Substitutions in a minibinder against a Bacteroidota antibiotic biosynthesis monooxygenase

The starting design is a 67-residue minibinder with two helices joined by a long loop, set against an antibiotic biosynthesis monooxygenase from Bacteroidota, or possibly one domain of it. All structures and effects described here are computed, not measured.

Target sequence: MPSDHPFAVLYAFHVKPGLQDDFILSWTELTQLIYESEGSCGSRLHRSDDHLYIAYAAWPSRQLWVEASDGEQVKDDATEEALMAAREKMRECCSHIETLHTLETVTDLLE

Starting design: QQQNQKYTKKEKKEIKKIYKKLKKAYRKENGPEDAQFYSAYGGYPWHYKLIKLAKKILKLQQAAKKQ

Predicted complex (target, then binder):
């Protein structure tokens, strides 16, 4: 079987003042939906400072991440609506979101 | 049940095919989307609109076969 984490993405979230708790809650809800419905391997959210959060998101492949990102995964209507609502909630907490890097795992010594 | 439409594996493949054609046409008319892939967290409203249209087209095709 291939590594569970052969591909990863680093994201930066610039969070509006006072919305940090709302951001964390909405990010968590959305990320769980992405895991359940879009095939990610999970993610870890880190706080760099009061207004900057960094997520490491693991994926089985670049191709699957691209397909999820480009809307090429067909979902039932309720799932699609839930994803849209969760994205809007999280996006409203942020002034800026960016993809910092896409990564291919070379050596994995995490447990 | 009417509120949550589920799709068979075969229907999903057809919807994806229709969606890809719509997306190609959309990008040709509106220019290339930026390459920074915000969709996992940022999602584009036009992606949602095109998926809904692709699903409607499938349903119309299925209705035409029943006539």
């Amino acid at each position: 079987m291939p590594s569970d984490h052969p591909f990863a993405v680093l994201y930066a979230f610039h969070v509006k003042p006072g919305l940090q708790d709302d951001f964390i809650l909405s990010w968590t809800e959305l990320t769980q939906l992405i895991y359940e419905s879009e095939g990610s391997c999970g993610s870890r959210l880190h706080r760099s400072d009061d207004h900057l959060y960094i997520a490491y998101a693991a994926w089985p492949s670049r191709q699957l991440w691209v397909e999820a990102s480009d809307g090429e995964q067909v979902k039932d209507d309720a799932t699609e609506e839930a994803l849209m609502a969760a994205r809007e909630k999280m996006r409203e907490c942020c002034s800026h979101i960016e993809t910092l890097h896409t990564l291919e795992t070379v050596t994995d010594l995490l447990e | 049940q009417q509120q949550n439409q589920k799709y068979t594996k075969k229907e999903k493949k057809e919807i994806k095919k229709i969606y890809k054609k719509l997306k190609k046409a959309y990008r040709k008319e509106n220019g290339p989307e930026d390459a920074q892939f915000y969709s996992a967290y940022g999602g584009y409203p036009w992606h949602y609109k095109l998926i809904k249209l692709a699903k409607k087209i499938l349903k119309l095709q299925q209705a035409a076969k029943k006539q």

The binder's N-terminal tail lies along the target's Asp76, Asp77 and Ala78. Its first helix meets target Asp70 through Val74, and its second reaches Asp77, Glu80 and Met84. From the connecting loop, binder Tyr41 nestles among the target's Tyr11, Phe13, Trp27, Leu30 and Met90. Each design below alters the incumbent, the best binder so far, and is compared with it.

1. Gln3Thr is likely a wash. Gln3, in the binder's tail, has no consistent contact, and threonine only grazes target Asp77. The position seems too peripheral for this exchange to matter, and the starting design remains the incumbent.

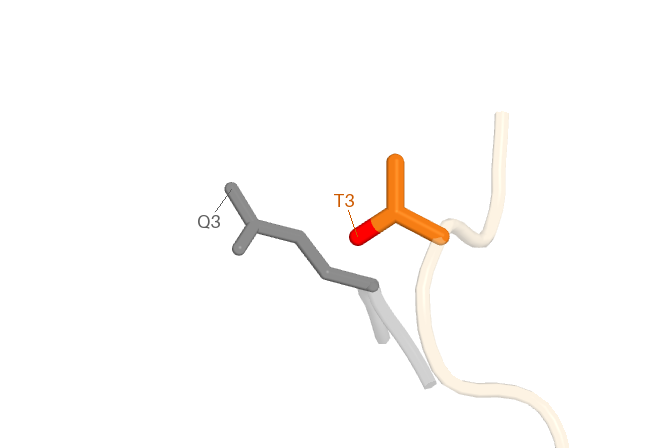
Gln3Thr, with no target residue near enough to draw; close-ups show old side chains in gray, new ones in orange and target residues in blue. In every panel, a dashed line is a polar contact in that particular model; the text follows the consensus of the predictions, so the two can differ.

2. Modelling Ile15Leu suggests poorer binding. Both isomers rest against target Val74 from the first helix, so the contacts do not explain the loss. Isoleucine stays.

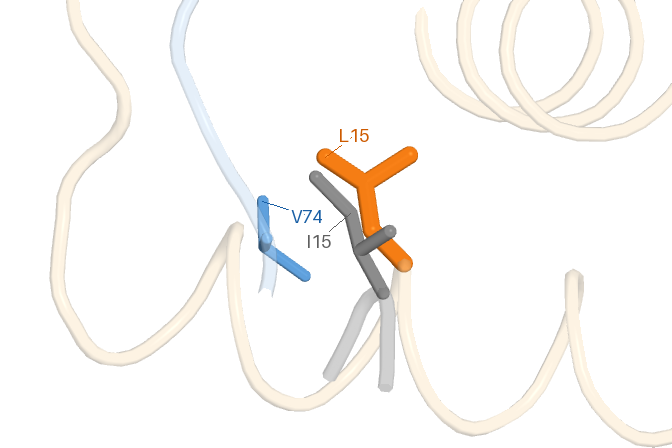
Ile15Leu beside target Val74.

3. With Lys55Leu, binding is expected to fall sharply. From the second helix, lysine forms a salt bridge with target Asp77 and a hydrogen bond to the Lys75 backbone. Leucine can do neither. Binder His47 gains a bond to target Glu80, but the tail loses its bonds to Asp77, suggesting that lysine helps organize this acidic patch.

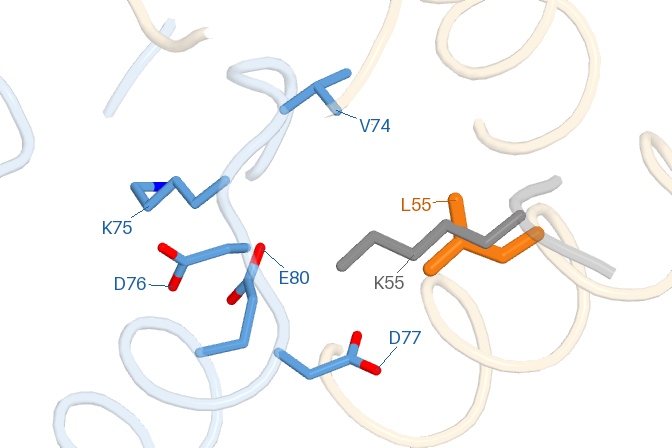
Lys55Leu with target Val74 through Asp77, and Glu80.

4. Lys20Arg + Tyr38Met + Tyr48Lys makes no predicted difference. Arginine preserves the first helix's salt bridge to target Glu72, and loop position 38 has no lasting contact either way. On the second helix, Lys48 still touches target Met84 but trades packing on Glu80 for a salt bridge to Glu88. The substitutions may be individually neutral or may cancel out; none is kept.

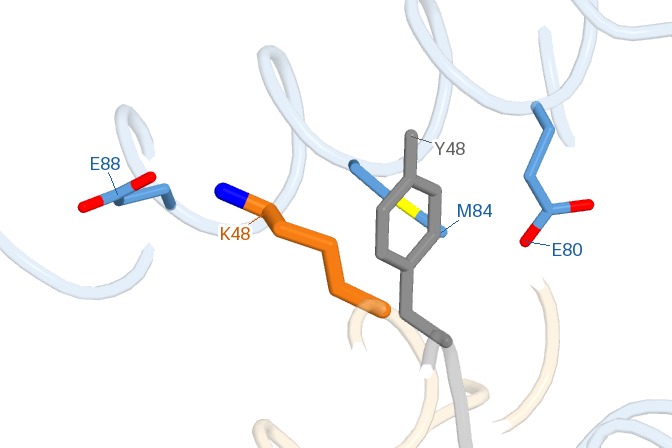
Tyr48Lys with target Glu80, Met84 and Glu88.

5. In the Tyr41Ile design, the binder's modelled hold is stronger. Isoleucine gives up target Trp27 but keeps Tyr11, Phe13, Leu30 and Met90, and its backbone now hydrogen bonds to Arg87. Binder Ile51 also settles against target Glu80. A compact, nonpolar side chain may let the loop seat better in this hydrophobic pocket. This design becomes the incumbent.

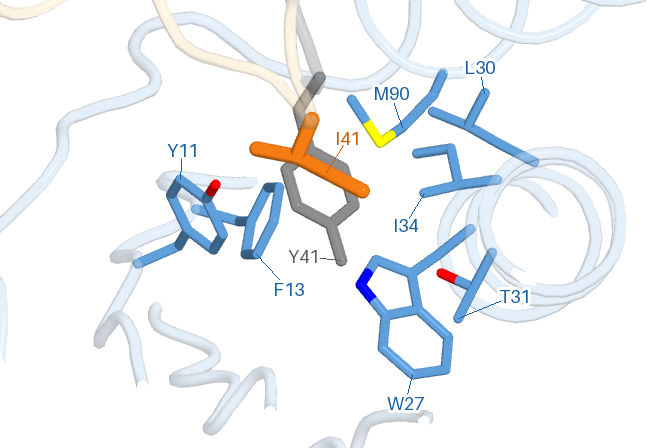
Tyr41Ile among target Tyr11, Phe13, Trp27, Leu30, Thr31, Ile34 and Met90.

6. For Tyr7Gln, predicted binding is much lower. The tail's tyrosine lies against target Asp76 and Asp77 and hydrogen bonds to the latter, whereas glutamine merely brushes Val74 and Lys75. Binder Asn4 loses target Ala78, and binder Gln5 its backbone bond to Asp77. New contacts from the connecting loop do not compensate.

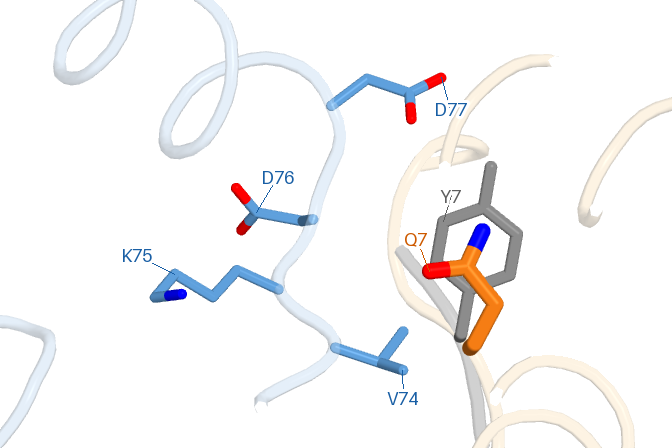
Tyr7Gln with target Val74 through Asp77.

7. Tyr7Ala is probably a setback. Alanine makes no stable contact, and binder Asn4 and Gln5 lose the same interactions as with glutamine. Since a polar and a small replacement both loosen their neighbors, Tyr7 appears to hold the tail in place.

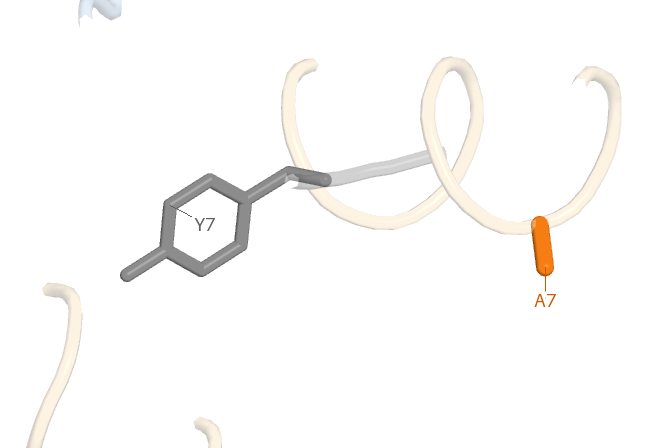
Tyr7Ala, with the old binder laid onto the new pose and no target residue near enough to draw.

8. The prediction for Tyr19Lys points to weaker binding. On the first helix, tyrosine bonds to the target's Asp70 backbone and covers Asp70, Gly71 and Glu72. Lysine bonds to the backbones of Asp70 and Gly71 but loses the packing, and binder Lys20 stops packing against Glu72. Hydrogen bonds alone seem not to replace the broad ring.

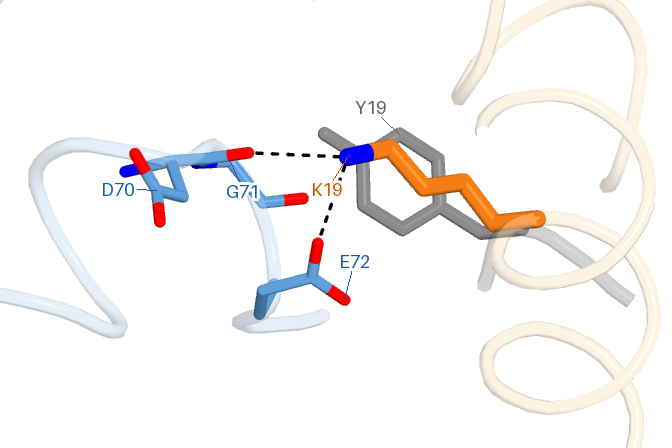
Tyr19Lys beside target Asp70, Gly71 and Glu72.

9. Gln5Lys + Lys20Arg + Ile41Tyr is expected to reduce binding. Lys5 keeps the backbone bond to target Asp77 but not the packing, while Arg20 adds a salt bridge to Glu72. The restored Tyr41 reaches target Trp27, Ile34 and Thr31 but loses the backbone bond to Arg87. The result agrees with the earlier preference for isoleucine, though any of the three could contribute.

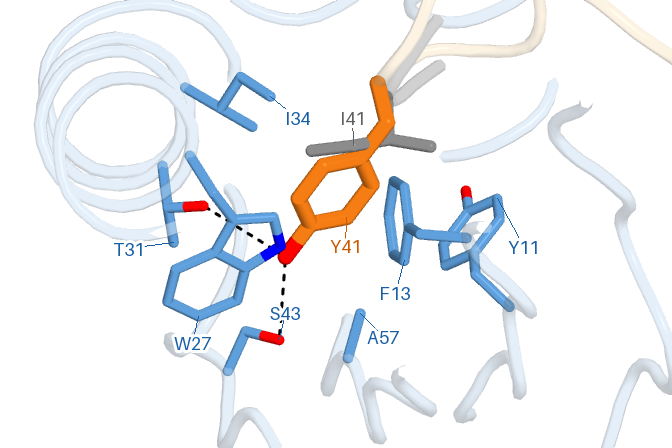
Ile41Tyr with nearby target residues, including Tyr11, Phe13, Trp27, Thr31 and Ile34.

10. Tyr19His + Lys23Arg + Gln36Leu brings a predicted loss. The smaller His19 touches only target Gly71. Arg23, one helical turn along, concentrates on Asp70 and drops lysine's salt bridge to Glu72, while Leu36 in the loop gains a backbone bond to target His96. Reduced coverage at position 19 is a plausible cause, but it is not isolated.

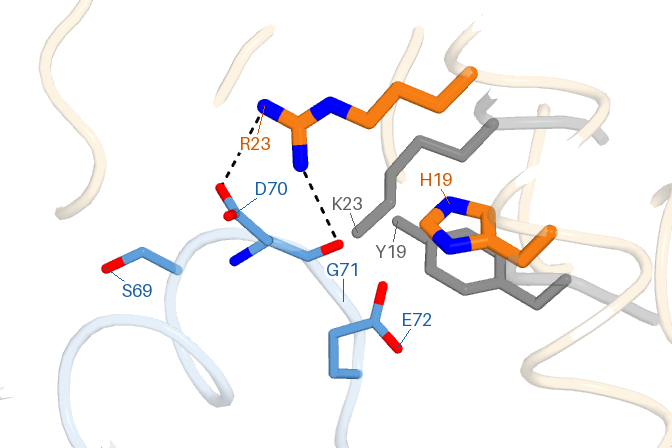
Tyr19His and Lys23Arg with target Ser69 through Glu72.

11. With Tyr38Trp, the computed hold is about the same. Tyrosine only skims target Thr99, whereas tryptophan lies against Arg91, Cys94 and Ile97, and its loop neighbors gain hydrogen bonds to the target's strand. Binder Ile41, however, loses target Leu30, which may offset the gains. Tyrosine stays.

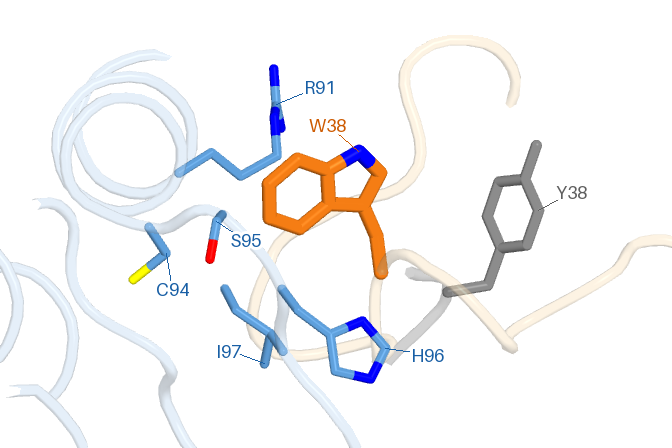
Tyr38Trp with target Arg91 and Cys94 through Ile97, the old binder laid onto the new pose.

12. For Tyr7Phe + Phe37Leu + Tyr48Thr, modelled binding is far lower. Phe7 lacks the hydroxyl that bonded to target Asp77 and makes no sustained contact, and binder Gln5 again lets go of Asp77. Leu37 only grazes target Arg91, where phenylalanine packed, and Thr48 keeps Met84 but loses a hydrogen bond to Arg87. The loosened tail echoes the other Tyr7 replacements, although the cost cannot be apportioned.

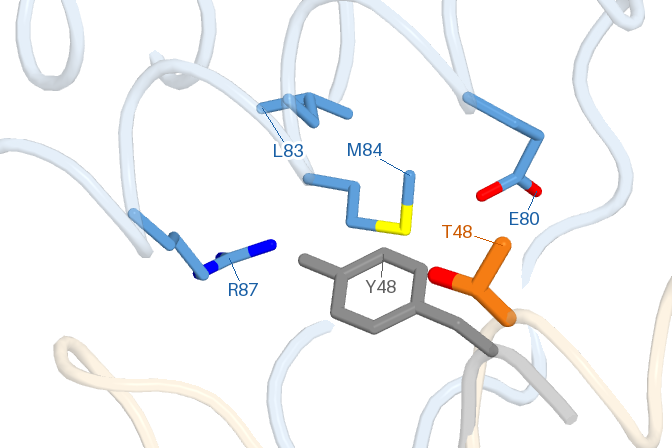
Tyr48Thr with target Glu80, Leu83, Met84 and Arg87.

13. Ser39Gly + Gly42Ala + Gly43Gln is likely an improvement. Loop position 39 stays only lightly engaged. Ala42 keeps the backbone bond to target Arg91 and adds packing on Arg91 and Ile97. Gln43 bonds to the target's Ala68 backbone and leans on Arg87, where glycine hardly reached. Binder Ile41 also gains target Ile34, though binder Tyr48 loses its bond to Arg87. The new side chains may fill gaps around the pocket, but the credit belongs to the set, which becomes the incumbent.

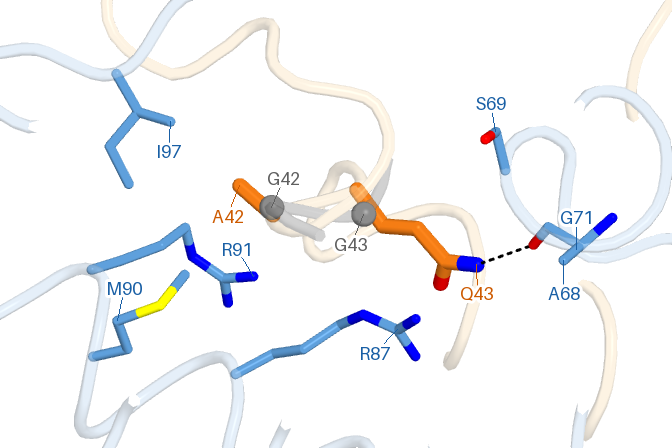
Gly42Ala and Gly43Gln with nearby target residues, including Ala68, Arg87, Arg91 and Ile97.

14. Modelling Gln5Arg suggests weaker binding. Arginine keeps glutamine's backbone bond and packing with target Asp77, but forms no salt bridge. Binder Asn4 loses its hold on Asp76 and its bond to the Asp77 backbone, so a shifted tail may outweigh the backbone bonds gained elsewhere.

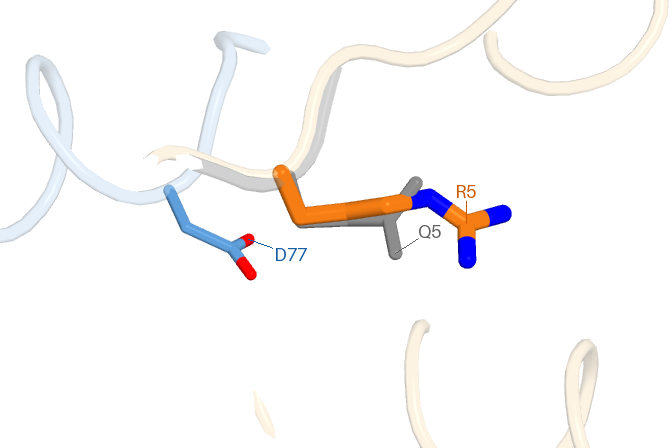
Gln5Arg beside target Asp77.

15. With Lys12Glu + Ile41His + Gln43Val, binding is expected to decrease. Glu12 still touches target Val74 but brings negative charge toward an acidic region. The more polar His41 loses target Tyr11, Ile34 and the backbone bond to Arg87. Val43 exchanges the bond to Ala68 for a backbone bond to Arg91. A less well filled pocket is one possible cause among several.

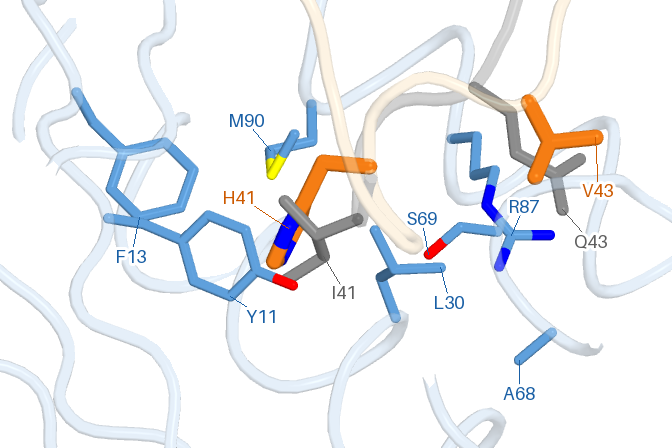
Ile41His and Gln43Val with nearby target residues, including Tyr11, Phe13, Leu30, Ala68 and Arg87.

16. Lys6His + Tyr19Ser + Ala40Gln produces a large predicted loss. In the incumbent, Lys6 touches target Asp76, Tyr19 covers Asp70 through Glu72, and Ala40 fits against Trp65 and Ser69. The new design cannot be placed reliably on the target, so removing the ring at 19 and crowding position 40 are only candidate explanations.

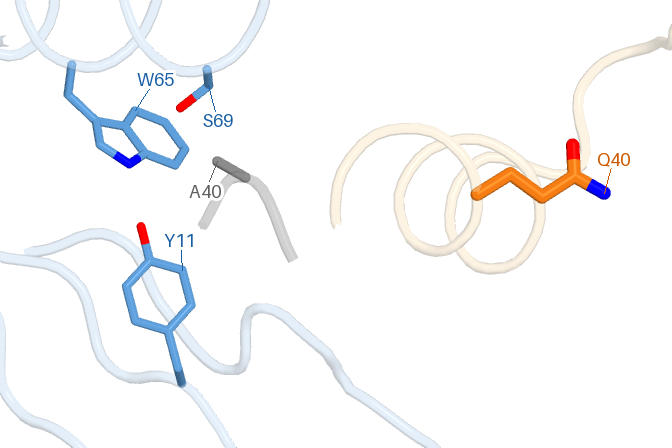
Ala40Gln with target Tyr11, Trp65 and Ser69, the variant laid onto the earlier design's pose.

17. In the Lys12Tyr design, the predicted hold is much weaker. Lysine rests on target Val74 from the first helix, but with tyrosine no trustworthy binding arrangement emerges. A rigid ring may fit poorly here, or the positive charge may matter; there are no new contacts to settle it.

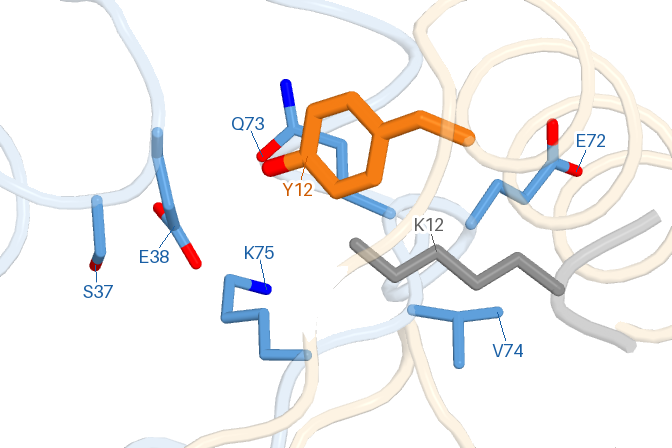
Lys12Tyr with target Ser37, Glu38 and Glu72 through Lys75, the variant laid onto the earlier design's pose.

18. For Phe37Trp, computed binding is steady. Both rings reach target Ile97 from the loop, and tryptophan exchanges Arg91 for His96. This looks like an even trade, and phenylalanine stays.

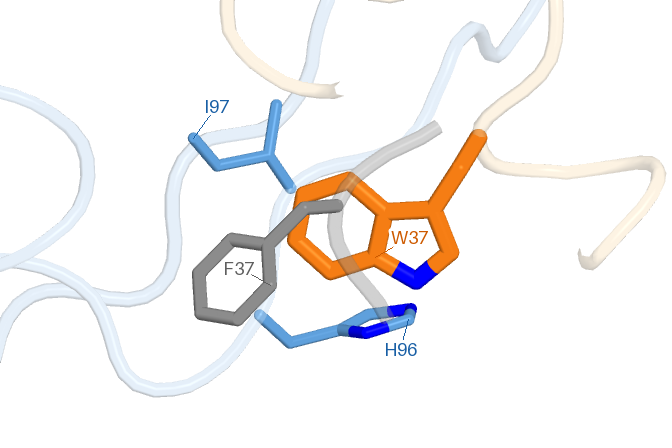
Phe37Trp with target His96 and Ile97, the old binder laid onto the new pose.

19. Gln5Asn is probably a step backward. The shorter amide adds hydrogen bonds to target Asp77 but no longer packs against it, and binder Lys23 and Arg27 gain salt bridges to Asp70. Yet binder Asn4 loses the same contacts as with Gln5Arg, again suggesting that glutamine positions the tail better.

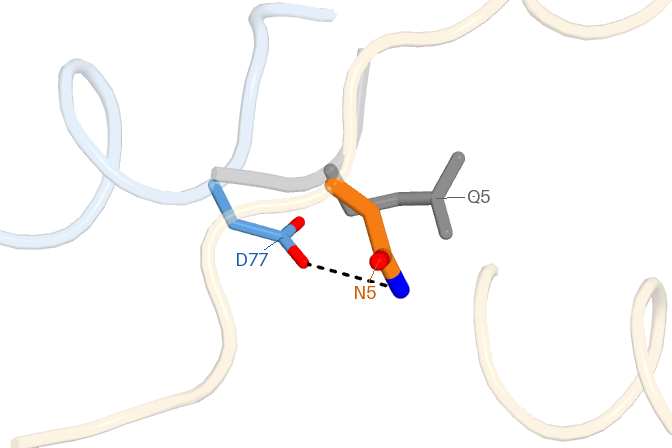
Gln5Asn beside target Asp77.

The best design overall is design 13, which carries Ser39Gly + Tyr41Ile + Gly42Ala + Gly43Gln. It is predicted to bind better than the start, with a confidently modelled interface.

Final design: QQQNQKYTKKEKKEIKKIYKKLKKAYRKENGPEDAQFYGAIAQYPWHYKLIKLAKKILKLQQAAKKQ

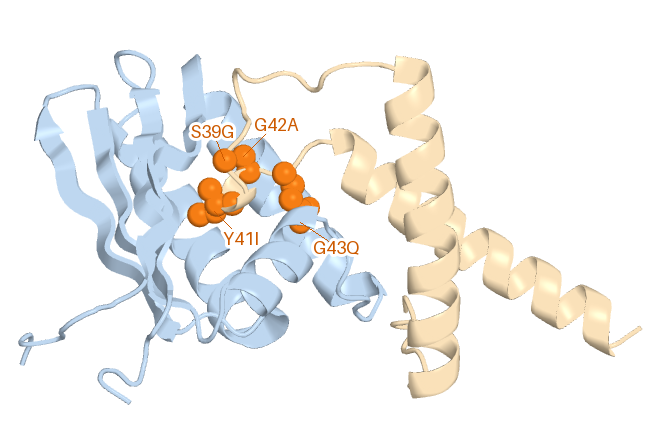
The final complex, with the target in pale blue, the binder in pale orange and side chains that differ from the start as orange spheres.

The predictions favor a compact hydrophobic residue, isoleucine, at binder position 41, in the pocket of target Tyr11, Phe13, Leu30, Ile34 and Met90. Beside it they favor Gly39, Ala42 and Gln43 as a set, with the last two reaching target Ala68, Arg87, Arg91 and Ile97. At the target's Asp76 and Asp77, they favor tyrosine at binder 7, glutamine at 5 and a positive lysine at 55. Along target Asp70 through Val74, they favor tyrosine's ring and hydroxyl at binder 19, isoleucine at 15 and lysine at 12.

Binder positions 3, 37 and 38 tolerate the single substitutions tried, but larger rings at 37 and 38 bring no predicted benefit. The changes to avoid are shrinking or replacing the tyrosines at 7 and 19, swapping the charge at 55 for a hydrophobic side chain, putting tyrosine at 12, and gaining local contacts at the expense of the tail's grip.